# Side-chain replacements in a nanobody against a transposase-like protein

The target was a UPF0236 family transposase-like protein from Eubacteriales, possibly a single domain of it.

Target sequence: MMKTMIAENGVTFKELEKNIFAWICQIGQNFTKEFLERYDQMLMKQRDKSYYRHKGLRQTTIKTVYGEVTYLRAVYEATNEDGTKRFVYLLDEMLELDNVGLISTNMAELLVSGITEMSYRECAAKVSQMTGQTI

Starting nanobody, numbered sequentially along the chain: QVQLVESGGGLVQAGGSLRLSCAASGSTFRPSSMGWYRQAPGKQRELVATIYLRDRTKYADSVKGRFTISRDNAKNTVYLQMNSLKPEDTAVYYCRHAVVTLTEPLDYWGQGTQVTVSS

This is the structural model for those sequences.
Amino acid sequence: MMKTMIAENGVTFKELEKNIFAWICQIGQNFTKEFLERYDQMLMKQRDKSYYRHKGLRQTTIKTVYGEVTYLRAVYEATNEDGTKRFVYLLDEMLELDNVGLISTNMAELLVSGITEMSYRECAAKVSQMTGQTI
Amino acid sequence: QVQLVESGGGLVQAGGSLRLSCAASGSTFRPSSMGWYRQAPGKQRELVATIYLRDRTKYADSVKGRFTISRDNAKNTVYLQMNSLKPEDTAVYYCRHAVVTLTEPLDYWGQGTQVTVSS
């Protein structure tokens, strides 16, 4: 019986569940990368081209509650009203990914909640344990 | 179906001010930009002002320094404050929302509001 094998080998439902969770997190990471890169391509195609001038692709990484996601997105040059130039990541602005240092809003909320209840070092360790990520 | 409703137009004497508002009703995706266009009788519709993400703005040269575009995300509303109005500002003013989607772009337009500036 499967139950008996688990007990005898030290392989338990705990280990099965751990493996399933890791697999779901990997699916989440893959889906997030595909979504971000696809949405970035749509932003590139549909943007106001007279305002946003494409300047190539740049790689970055965001930390999410289900792991790190590394993706490519476009950088643009735009001209301010005073005539000065600036570089912007339209994807990051549209999805508000850059307002907390490329940490998802849900991950940022976990960090803030932990800080209000315990020391930073204890909080970082607890969040890393919960998400499987090093803070 | 998204509907854009403009308000705040009317008759004003030269040198006066008006504030146009454009409220979106219905379920909408976040627009990548919102703007105001105008069309005078016998002329082509022209850009007046656009507001982009992070409240970055762009104005037509003819209105720079006199008009200010702004927005209130809580009310899903975009505004055009028009100061130092001139007779040549007389036109129908149209609100536009540009929405990026995973398929085709969506442009929403209002029905327009008349602005008339008398000398």

All structures and binding effects described here were computed, and none was measured.

## 1. Arg30 to Leu

Replacing the binder's Arg30 with Leu in CDR1 was predicted to be very harmful. The arginine had formed a salt bridge with target Glu96, packed against target Met94 and hydrogen-bonded to its backbone. The variant could not be placed reliably on the target. Leucine can pack but offers no charge or side-chain hydrogen bond, so those polar links probably mattered.

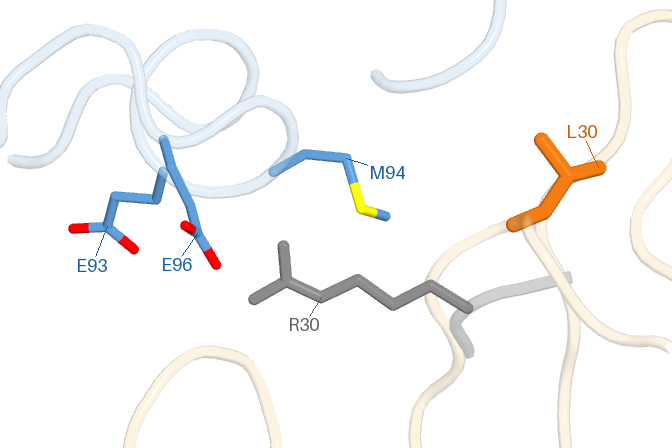
Arg30 (gray) to Leu (orange) beside target Glu93, Met94 and Glu96 (blue), with the variant laid onto the earlier design's pose. In every panel, a dashed line is a polar contact in that particular model; the text goes by what most predictions agree on, which may be fewer bonds.

## 2. Tyr52 to Gly

With its CDR2 residue Tyr52 changed to Gly, the nanobody was predicted to bind far worse. The tyrosine had hydrogen-bonded to Asp48 and rested against Asp48, Tyr51 and Tyr52 in a target loop. No dependable binding position emerged with glycine, which suggests that this loop needed a substantial side chain against it.

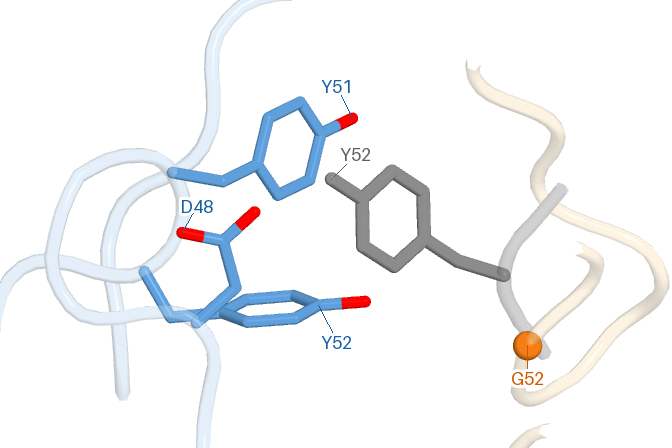
Binder Tyr52 to Gly, with target Asp48, Tyr51 and Tyr52.

## 3. Thr103 to Met

The predicted effect of Thr103 to Met, in CDR3, was negative. The threonine's backbone had hydrogen-bonded to target Gln46, whereas methionine only grazed target Arg38 and Met42. Binder Phe29 and Arg54 gained contacts, but binder Tyr52 lost its hold on target Asp48 and Tyr51. The cost may therefore have come from a shift in the wider interface.

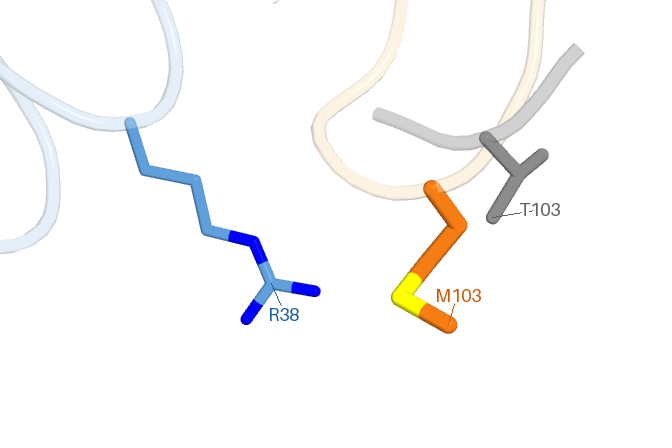
Thr103 to Met, with target Arg38.

## 4. Leu53 to Phe

Changing Leu53 to Phe in CDR2 was computed to be highly unfavorable. Leucine had packed against Glu93 and Met94 on a target helix, and the variant's placement was too uncertain to read contacts from. Both side chains are hydrophobic, so shape is the likelier explanation: a broad, rigid ring may not fit where a branched chain did.

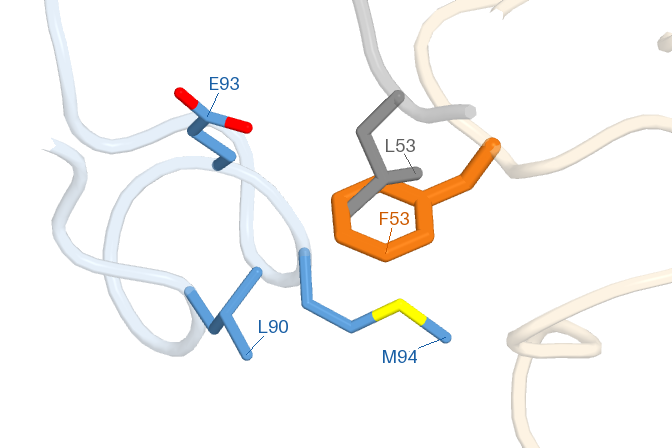
Leu53 to Phe, with target Leu90, Glu93 and Met94.

## 5. Ser32 to Leu

Ser32 to Leu, in CDR1, was predicted to be helpful. Serine had scarcely reached target Met94, while leucine packed against both Met94 and Gln46, plausibly filling a gap between two target helices. Binder Phe29 also met target Phe35, and binder Arg54 paired with target Glu93, although the hydrogen bonds from binder Arg30 to Met94 and binder Tyr52 to Asp48 dropped out. This variant became the best design so far.

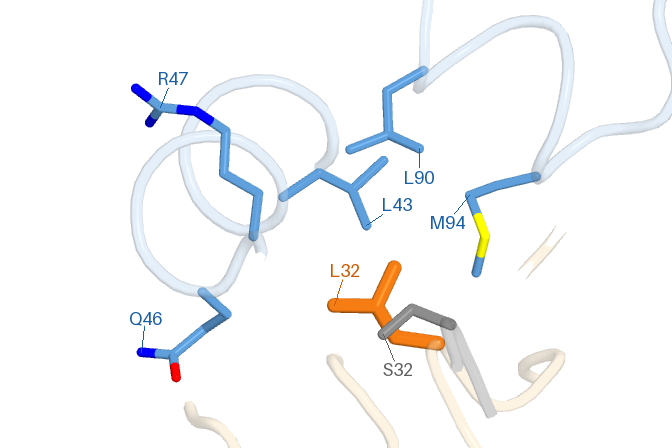
Ser32 to Leu, with target Leu43, Gln46, Arg47, Leu90 and Met94.

## 6. Ser33 to Tyr

A variant adding Ser33 to Tyr, next along CDR1, was expected to be a weaker binder than the Leu32 design. Serine had made no lasting contact. Tyrosine packed against target Gln46, and binder Val100 picked up target Tyr39. These gains do not explain the decline, and the replacement was not kept.

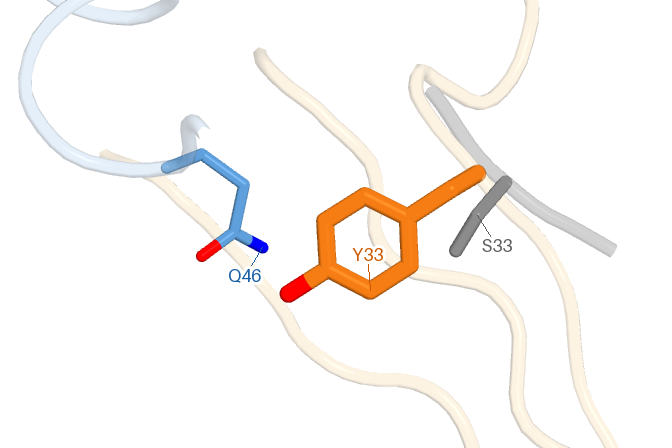
Ser33 to Tyr, with target Gln46.

## 7. Lys58 to Arg

With Lys58 replaced by Arg in CDR2, the nanobody was predicted to bind better. In the Leu32 design, the lysine had no stable partner. Arginine made a salt bridge with target Asp48, hydrogen-bonded to target Ser50 and packed on target Tyr51. The charge was unchanged, so the benefit probably came from arginine's flat guanidinium group, which can bond in several directions and lie against a ring.

Binder Leu32 also reached target Leu43 and Arg47, and binder Arg30 regained its hydrogen bond, while binder Phe29 lost contacts. The variant, carrying Leu32 and Arg58, became the best design so far.

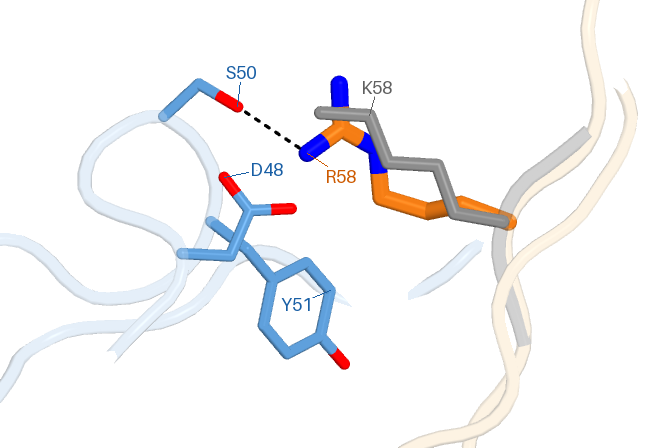
Lys58 to Arg beside target Asp48, Ser50 and Tyr51, with the old binder laid onto the new pose.

## 8. Tyr52 to Glu

Replacing binder Tyr52 with Glu was computed to be unfavorable. Glutamate still packed on target Tyr51 and Tyr52 and hydrogen-bonded to the latter, but the contacts with target Asp48 disappeared, as did the bond from binder Arg58 to target Ser50. A negative charge probably sat poorly near Asp48. Together with the glycine result, this pointed to a need for a large, uncharged side chain.

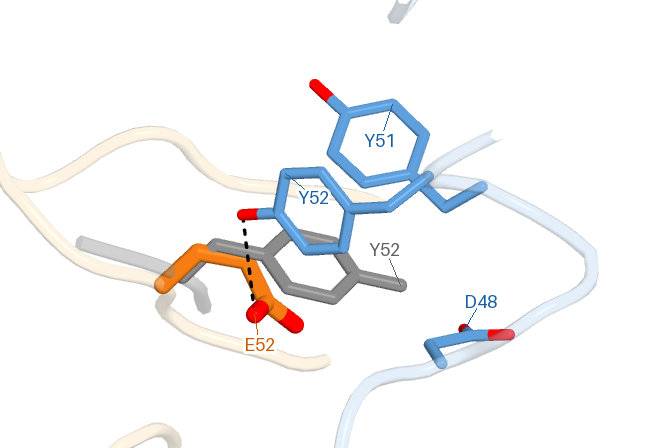
Binder Tyr52 to Glu, with target Asp48, Tyr51 and Tyr52.

## 9. Val100 to Arg

Val100 to Arg, in CDR3, had a strongly negative predicted effect. Valine had nestled against Tyr39, Met42, Leu43 and Gln46 on a largely hydrophobic face of a target helix. Arginine retained only Leu43 and Gln46, and binder Leu32 and Ala98 lost packing as well. A long, charged side chain seemed ill suited to this snug patch.

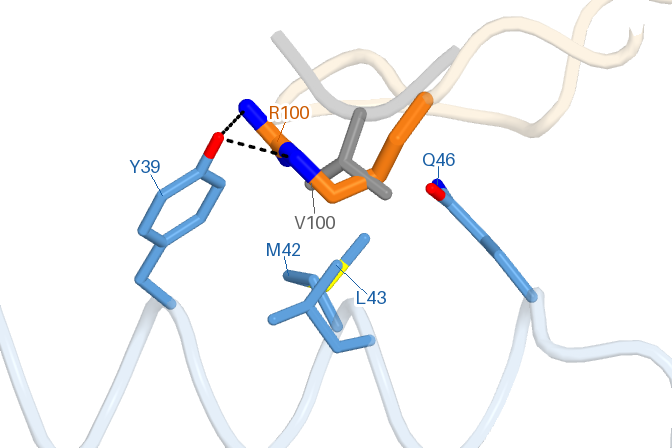
Val100 to Arg, with target Tyr39, Met42, Leu43 and Gln46.

## 10. Ala98 to Asp

The variant with Ala98 changed to Asp in CDR3 was expected to be a much weaker binder. Alanine had packed against target Gln46, but aspartate found no consistent partner. Binder Arg30 and Tyr52 also lost hydrogen bonds, despite new packing by binder Phe29. Shielding a carboxylate from water is costly without a partner, which may have unsettled the interface.

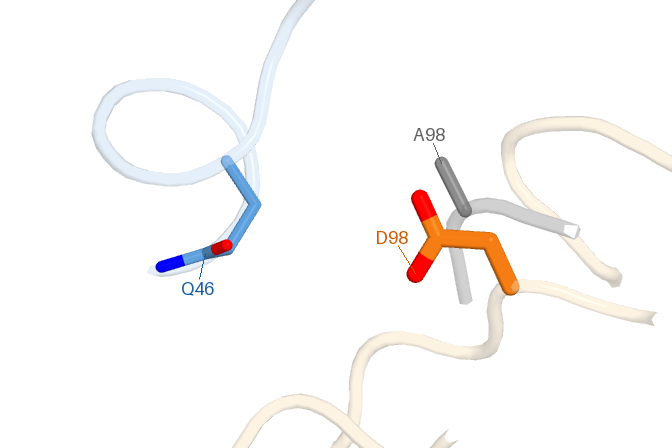
Ala98 to Asp, with target Gln46.

## 11. Tyr59 to Phe

Tyr59 to Phe, in CDR2, was predicted to be harmless but no improvement. Neither ring made steady contact with the target, so removing the hydroxyl apparently cost nothing. Tyr59 was retained.

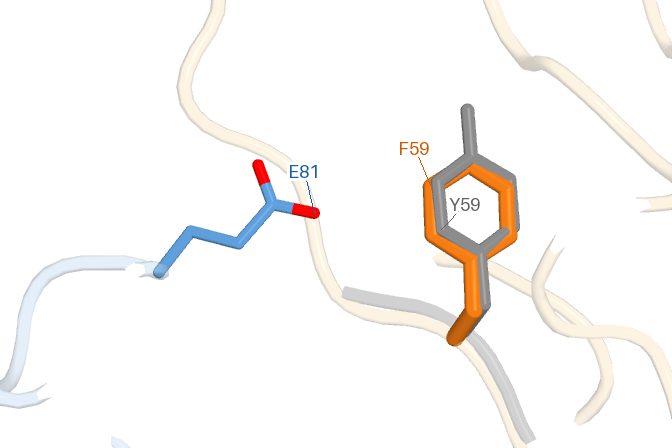
Tyr59 to Phe, with target Glu81.

## 12. Asp107 to Asn

Changing Asp107 to Asn in CDR3 left predicted binding about the same. Both residues hydrogen-bonded to target Gln46, suggesting that the bond did not depend on a negative charge. Asp107 stayed in place.

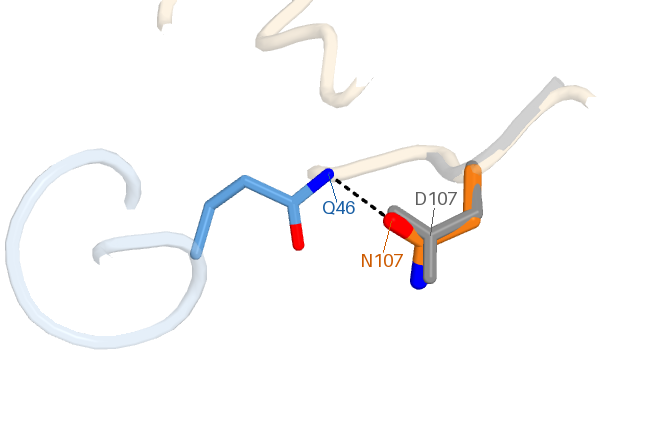
Asp107 to Asn, with target Gln46.

## 13. Thr101 to Trp

Thr101 to Trp, also in CDR3, was predicted to be harmful. Threonine had lightly brushed target Tyr39 and Met42, and the much larger tryptophan made no sustained contact, although binder Thr103 now packed on target Arg38. These small changes leave the cause unclear.

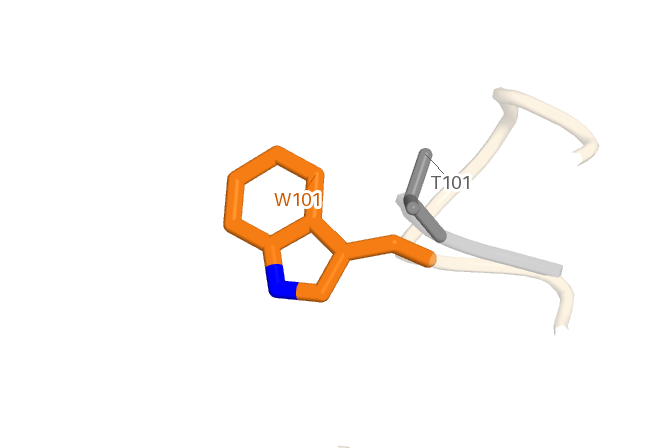
Thr101 to Trp, with no target residue close enough to be drawn.

## 14. Leu102 to Met

The predicted effect of Leu102 to Met in CDR3 was neutral. Each packed against target Phe35, so this spot appeared to accept either medium-sized hydrophobic side chain. The design kept Leu102.

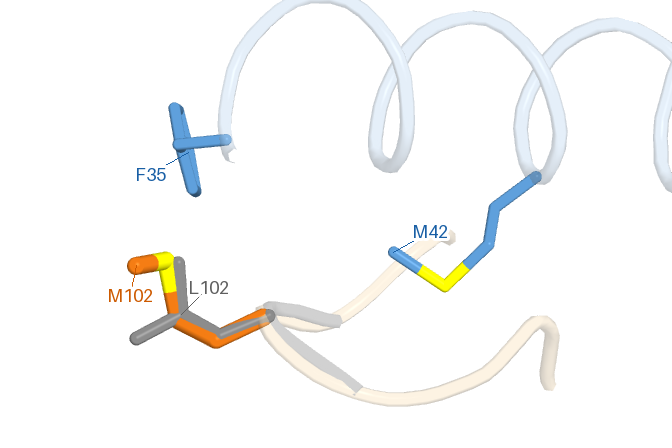
Leu102 to Met, with target Phe35 and Met42.

## 15. Thr103 to Lys

With Thr103 replaced by Lys, the nanobody was predicted to bind about as well as the best design so far. Threonine by now only skimmed target Met42, and lysine skimmed Arg38 and Met42. Some packing shifted elsewhere, but binder Tyr52 kept the contacts it had lost with methionine here in the starting design. Neither longer side chain found a firm partner, and Thr103 was retained.

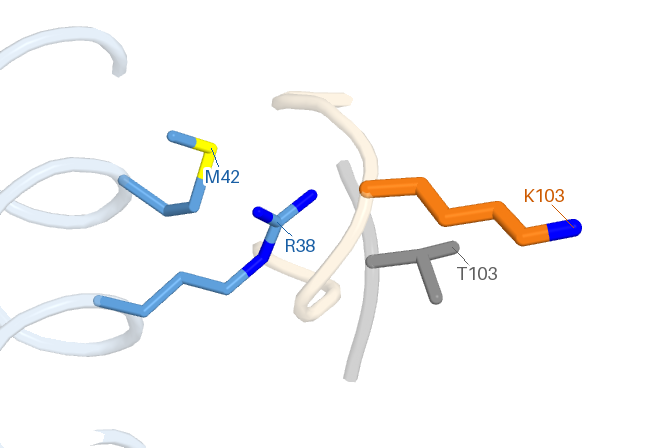
Thr103 to Lys, with target Arg38 and Met42.

## What this target wants from a binder

The best design overall carried Ser32 to Leu and Lys58 to Arg. It was predicted to bind far better than the starting nanobody, with moderate confidence in the modelled interface.

Final sequence: QVQLVESGGGLVQAGGSLRLSCAASGSTFRPLSMGWYRQAPGKQRELVATIYLRDRTRYADSVKGRFTISRDNAKNTVYLQMNSLKPEDTAVYYCRHAVVTLTEPLDYWGQGTQVTVSS

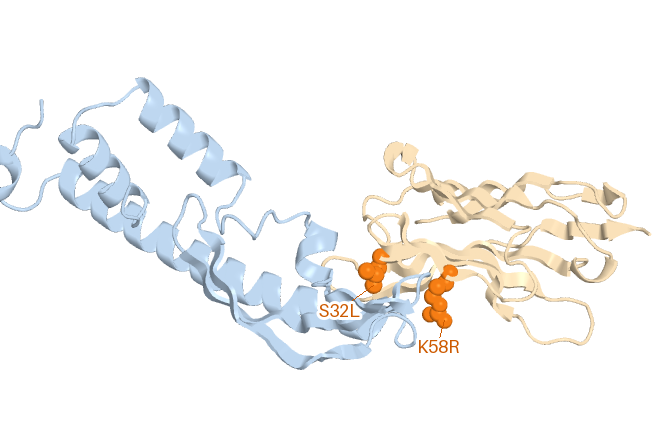
The whole final complex, with the target pale blue, the binder pale orange and the side chains that differ from the start as orange spheres.

The predictions favored compact hydrophobic side chains against the target's helices: Val100 on the Tyr39 to Gln46 stretch, Leu32 between that helix and Met94, and Leu53 against Glu93 and Met94. Target Gln46 was a hub, packing against the binder's small Ala98 and hydrogen-bonding to Asp107 and the CDR3 backbone.

At the target's loops, they favored binder Arg30 opposite Glu96, and binder Tyr52 and Arg58 against the loop holding Asp48 and Tyr51. Binder positions 59, 102 and 107 tolerated conservative replacements without gain.

The predictions argued against putting charge at binder positions 52, 98 or 100, removing the side chain at 52, and trading Arg30 for leucine. They also disfavored large rings at 33, 53 and 101, and methionine at 103. Added bulk was favored only where it appeared to fit a gap or reach a chemically matched partner.